Nanobody variants against a DUF6950 domain-containing protein from Rhodobacterales

Target, the DUF6950 domain-containing protein: MTRKTLGWQNRLTAYLAASATAPFRPGTLDCATFAAGAVEAMTGVDLAAEWRGRYRTLEAGRAMLAEAGFADQVDLVASLLTEVPPSMAHAGDVAVVEEGETVGLGIVQGEMIYVVTPAAGFGLVPRDRMVRAFSV

Starting nanobody (VHH): EVQLVESGGGVVQPGGSLRLSCAASGFTILYARLYWYRQAAGIERELIASIWVLDITNYVDSVKGRFTISRDNSENTMYLQMNSLRAEDTGLYYCAAEEFRLKGNEFYWGQGTLVTVSS

The predicted pose of the binder on its target:
């Protein structure tokens, strides 16, 4: 079981600050690698170790997921972390957010969810956009 | 309806100070990237300061150390503290906001407030 380690709150905050100024780059900072980087900052475990740096386009990343047997990055996260109701999500948990037809992965902190998307880059959405959550 | 309303502009002597305010309505600034721009006569509008999540700030070199951007989320208001003002700081100052959306961000402009630095 992946667990937060002592000092995780400061490491998460530092990771989010660094991510806010970094460019969107498939395989380095995208929806999945952003979420995995936050989990690594909190726990020391990189859930995306087999994928990070191994693709340069979103199309290539999706192909790698399909080859590994996953429909998308949400399916991958669901295979690695315990799903919890959105009402029970806590700081550091991974969230699936929706806005119309657009879906993203994010990290819960307080009343906000930090997200990275191809269209908008790094940003924040309110918790009421969370449709699924995964415990870290 | 989204609105950004600047205030606090005026006439000031070189070396003086002004504090600009930008009051937002129709959205919360908590989830937005916030900007100050200025426009001198005959020149294109220029970004001079920004404030983002976790209070990450950036400034153009010409204002670093003299200007400070800040915000008060509870009052839904952004500020620009301008110190050590110079004649070249004269211009129309605009606030702007970029509200995050998963499909692509929305950008809003204020109407501007005039700052005149003259002896």
């Amino acid at each position: 079981m992946t667990r937060k380690t002592l000092g995780w709150q400061n490491r998460l905050t530092a990771y989010l600050a660094a991510s806010a100024t970094a460019p969107f780059r498939p395989g380095t900072l995208d929806c999945a690698t952003f979420a995995a980087g936050a989990v690594e900052a909190m726990t020391g475990v990189d859930l995306a170790a087999e994928w990070r740096g191994r693709y340069r386009t979103l199309e290539a990343g999706r192909a790698m997921l399909a080859e590994a047997g996953f429909a998308d990055q949400v399916d991958l996260v669901a295979s690695l972390l315990t799903e919890v109701p959105p009402s029970m999500a806590h700081a550091g948990d991974v969230a699936v957010v929706e806005e119309g037809e657009t879906v993203g992965l994010g990290i819960v902190q307080g009343e906000m969810i930090y997200v990275v998307t191809p269209a908008a880059g790094f940003g924040l959405v309110p918790r009421d956009r969370m449709v699924r959550a995964f415990s870290v | 309806e989204v609105q950004l309303v600047e205030s606090g502009g005026g006439v000031v002597q070189p070396g003086g100070s002004l504090r600009l305010s930008c009051a937002a309505s129709g959205f919360t600034i908590l989830y937005a990237r916030l900007y100050w721009y200025r426009q001198a006569a005959g020149i294109e509008r220029e970004l001079i300061a920004s404030i983002w999540v976790l209070d990450i700030t950036n400034y153009v070199d010409s204002v670093k150390g003299r200007f400070t951007i800040s915000r008060d989320n509870s009052e839904n208001t952004m500020y620009l503290q301008m110190n050590s003002l110079r004649a070249e700081d004269t211009g129309l100052y605009y606030c702007a906001a970029e509200e995050f959306r998963l499909k692509g961000n929305e950008f809003y402009w204020g109407q501007g407030t005039l700052v005149t630095v003259s002896s």

The site combines a helical stretch of the target, T13 to T21, with strands and loops spanning V97 to G104 and E111 to P126. The binder meets it with all three complementarity-determining regions (CDRs). Numbering is sequential along each chain and follows no antibody scheme. None of these binders has been made or tested; both the structures and the binding effects are predicted. Each step applies one mutation to the parent, the best design so far.

Step 1. L54→F replaces a CDR2 leucine that rests against target A17. The mutation greatly improves predicted binding and is carried forward. The phenylalanine keeps that contact and reaches target T13, L16 and Y114, probably because its ring better fills the space between helix and strand. Elsewhere, binder W52 gains target L124, binder K103 gains target T102, and binder V53 loses target F122.

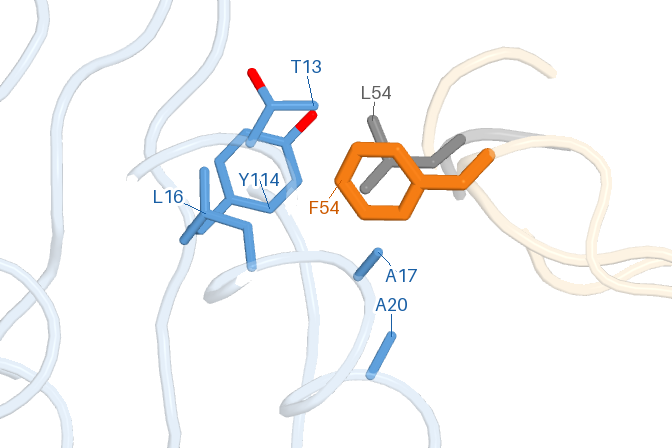
L54→F, with the old side chain in gray, the new one in orange, and target T13, L16, A17, A20 and Y114 in blue. In every panel, a dashed line is a polar contact in that particular model; a bond that most other predictions lack is treated as absent in the text.

Step 2. G104→R puts a long, positive side chain on a CDR3 glycine that grazes target A119 and A120. In short, predicted binding is much worse, and the parent stays. The variant cannot be placed reliably on the target. There may be too little room for arginine, or the loop may need glycine's backbone freedom.

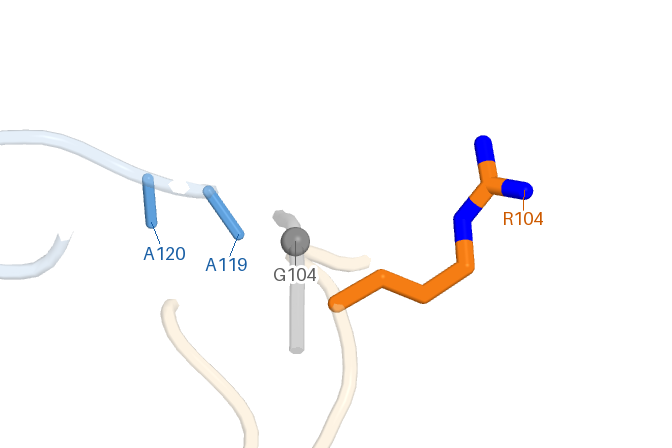
G104→R laid onto the parent's pose, beside target A119 and A120.

Step 3. W52→P removes a CDR2 tryptophan lying across target F122, G123 and L124. Of the two designs, the parent is predicted to be the better binder by far. No dependable binding geometry emerges for the variant. Proline probably forfeits the broad contact of the indole ring and may also distort the backbone.

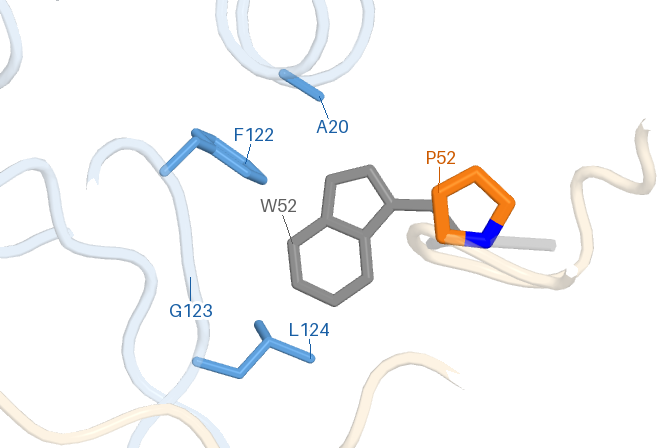
W52→P with target A20, F122, G123 and L124.

Step 4. K103→T shortens and neutralizes a CDR3 lysine that touches target T102. With this mutation, the modelled binder appears to hold the target about as tightly, and the parent is retained. Threonine keeps the same contact, which suggests that lysine's charge and length are dispensable.

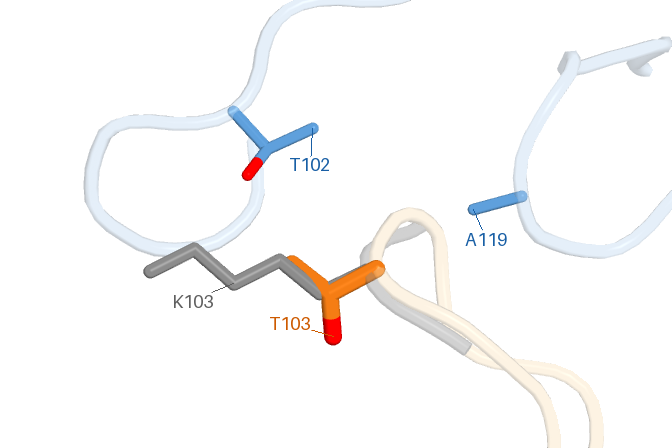
K103→T near target T102 and A119.

Step 5. K103→S puts a still smaller side chain in place of the same lysine against target T102. It has essentially no effect on predicted binding and is not kept. Serine only brushes target T102 and A119, while binder F100 gains target L124 and binder L102 adds a backbone hydrogen bond to target T117. The side chain at binder position 103 seems to contribute little.

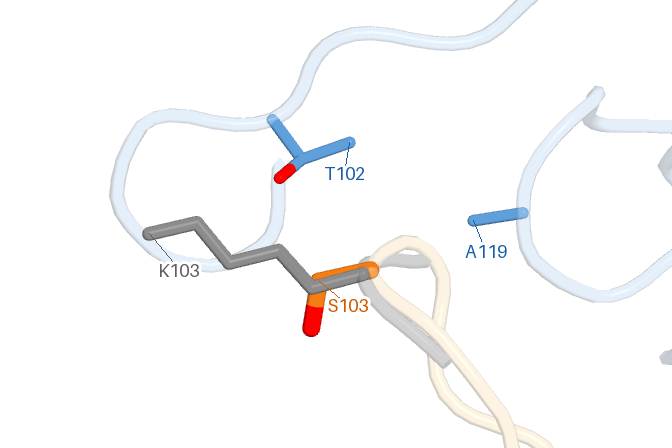
K103→S near target T102 and A119.

Step 6. F100→E substitutes an acid for the CDR3 phenylalanine seated among target V115, A120, F122, G123 and V125. The expected result is much weaker binding, so the parent stands. The variant's placement is uncertain, but burying a charge in this nonpolar patch is likely to be costly.

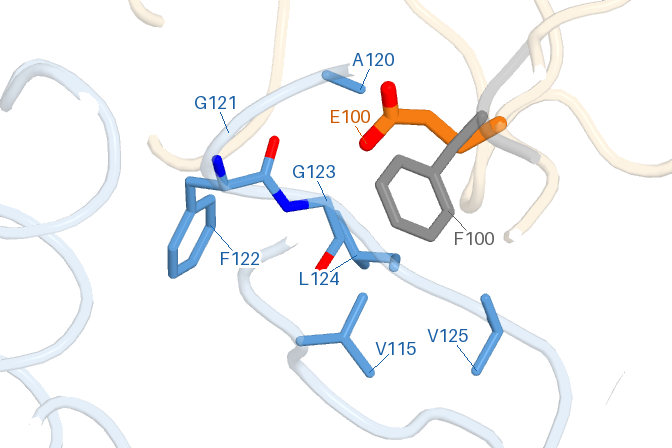
F100→E with target V115 and A120 through V125.

Step 7. F100→W enlarges the ring that meets target V115, A120, F122, G123 and V125. Between parent and variant, the prediction favors the parent. Tryptophan preserves these contacts, adds target T117, and hydrogen-bonds to the backbone of target A120 and F122. Binder Y31 also gains contact with target V125 and a hydrogen bond to the backbone of target E111. The added contacts do not explain the decline, though the larger ring may fit with some strain.

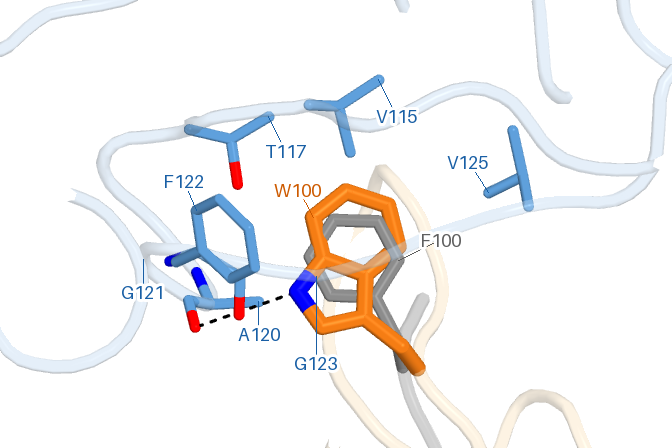
F100→W among target residues including V115, T117, A120, F122 and V125.

Step 8. R33→K keeps the positive charge of a CDR1 arginine in slight contact with target A20 and F122. The modelled variant appears to bind about as tightly, and the parent is unchanged. Lysine makes no persistent target contact, consistent with a minor role for the contacts it gives up.

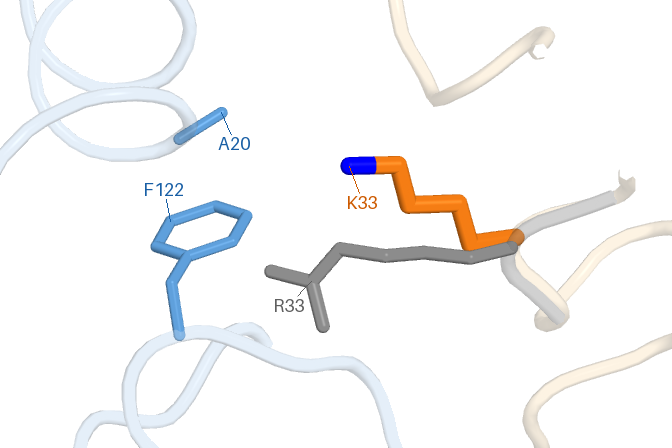
R33→K beside target A20 and F122.

Step 9. V53→T exchanges a methyl group for a hydroxyl on a CDR2 valine that leans on target L124. The mutation improves predicted binding, and this variant becomes the parent. Threonine still meets target L124. Binder W52 gains a hydrogen bond to the backbone of target A20 and binder Y31 gains contact with target V125, while binder K103 loses target T102. The benefit may be indirect, with a similarly shaped but more polar residue helping its aromatic neighbors settle.

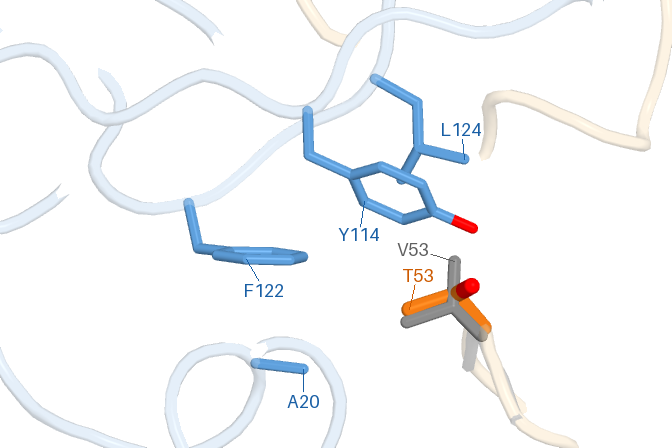
V53→T with target A20, Y114, F122 and L124.

Step 10. R101→N replaces a CDR3 arginine lying against target E99 with a short, neutral amide. In brief, binding is expected to be much worse, and arginine stays. Asparagine hydrogen-bonds to target E99, but this probably cannot replace the attraction between opposite charges or the reach of the longer side chain.

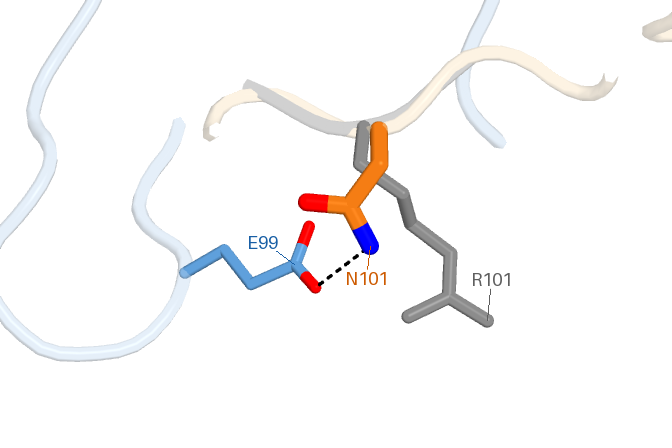
R101→N beside target E99.

Step 11. Y31→E places an acid where a CDR1 tyrosine covers target M112, L124, V125 and P126. Of the pair, the parent is much the better predicted binder. The variant finds no convincing orientation on the target, plausibly because glutamate offers this hydrophobic surface a charge instead of a flat ring.

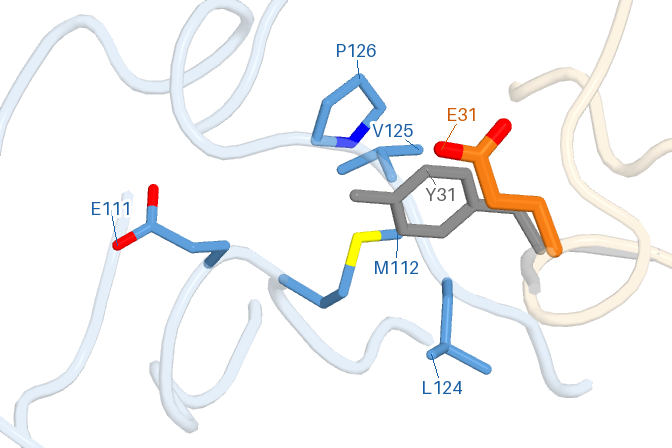
Y31→E with target E111, M112, L124, V125 and P126.

Step 12. G104→E adds a negative side chain to the binder glycine that skims target A119 and A120. In the model, the variant appears to bind far less tightly, so glycine is kept. Glutamate forms no stable target contact. Since both charges fare poorly here, bulk or backbone geometry is a likelier cause than the sign of the charge.

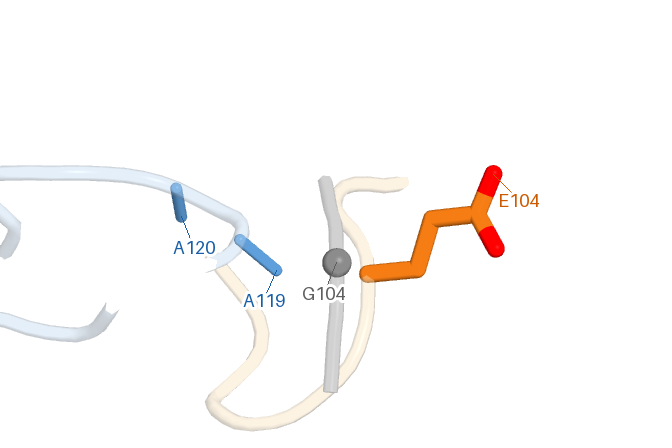
G104→E beside target A119 and A120.

Step 13. F54→M swaps the CDR2 ring, which now touches target L16, A17 and Y114, for a flexible nonpolar chain. The mutation sharply weakens predicted binding and is dropped. No reliable bound arrangement is obtained. As leucine and methionine both trail phenylalanine, this spot seems to reward a rigid ring beyond hydrophobicity alone.

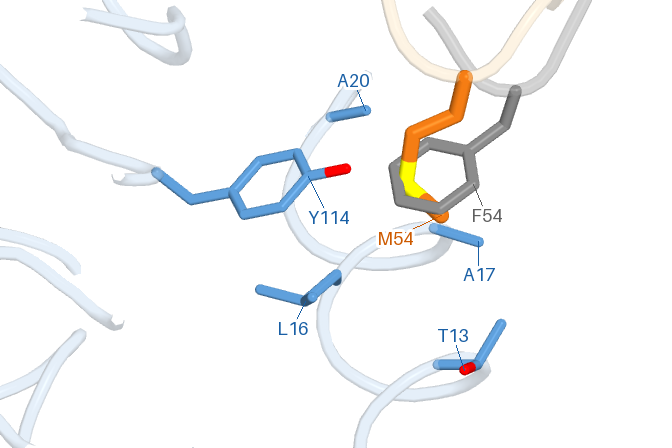
F54→M with target T13, L16, A17, A20 and Y114.

Step 14. F100→V puts a small, branched side chain in place of the binder ring contacting target V115, A120, F122, G123 and V125. The prediction is much worse binding, and the parent remains. The variant cannot be positioned with confidence, and valine probably leaves the patch underfilled. Together with the glutamate and tryptophan results, this suggests that both size and nonpolar character matter.

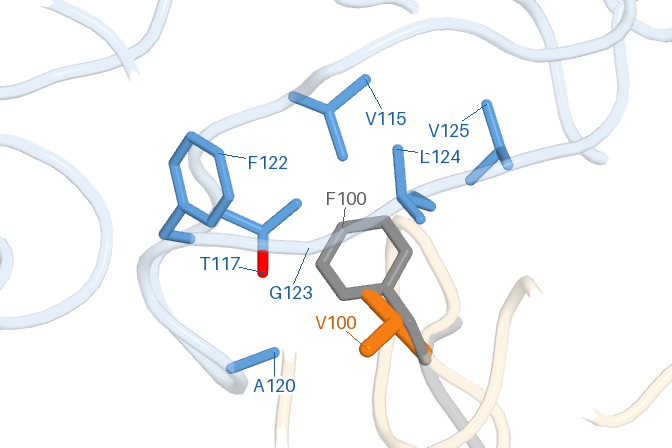
F100→V among target residues including V115, A120, F122, G123 and V125.

Step 15. L30→I moves the branch point of a CDR1 leucine that sits against target M112. Of the two designs, the variant is the better predicted binder, and the mutation is kept. Isoleucine touches the same target residue, so the contacts do not account for the gain; a subtly better fit is possible.

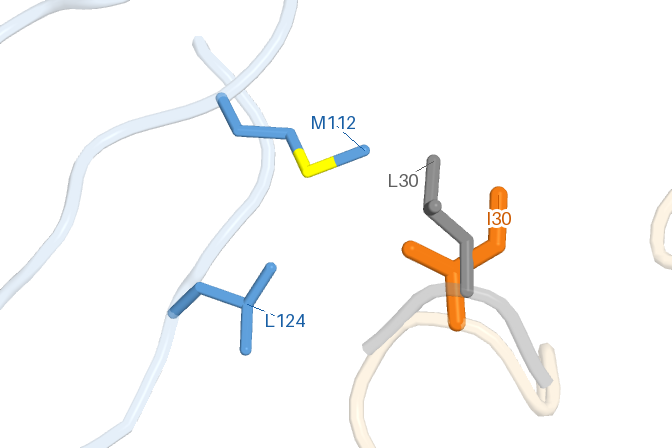
L30→I beside target M112 and L124.

The best design of the series carries L30→I, V53→T and L54→F. It is predicted to bind far better than the starting nanobody, and its interface is modelled with confidence.

Final sequence: EVQLVESGGGVVQPGGSLRLSCAASGFTIIYARLYWYRQAAGIERELIASIWTFDITNYVDSVKGRFTISRDNSENTMYLQMNSLRAEDTGLYYCAAEEFRLKGNEFYWGQGTLVTVSS

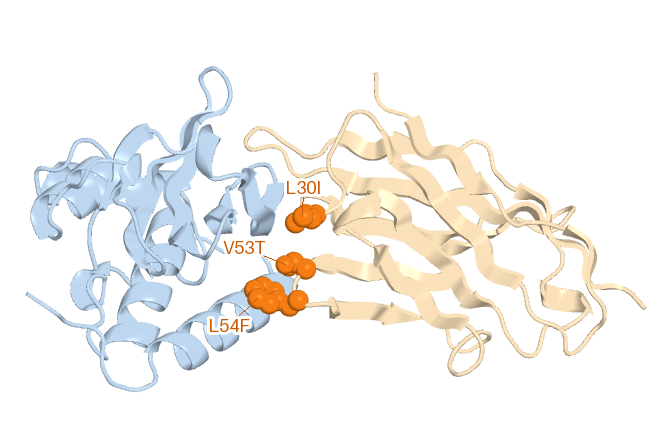
The final complex, with the target in pale blue, the binder in pale orange, and side chains that differ from the start as orange spheres.

The predictions favor a binder that covers the target's hydrophobic surface with well-sized aromatic rings. Binder Y31, W52 and F100 share the target strand from F122 to P126, and binder F54 bridges target L16 and A17 to target Y114. Beside these rings, the β-branched I30 and T53 are preferred over leucine and valine, respectively.

In CDR3, the predictions favor glycine at 104 and arginine over asparagine at 101, although the arginine's contact with target E99 is not evident in the final model. Binder L102 lies along target V97, E98, E99 and T102, with backbone hydrogen bonds to target E99 and T117, but no step tests its importance. Binder position 103 tolerates small polar residues, and position 33 accepts lysine.

The changes to avoid in the binder, on these predictions, are acids at 31 or 100, proline at 52, leucine or methionine at 54, valine or tryptophan at 100, and long charged side chains at 104.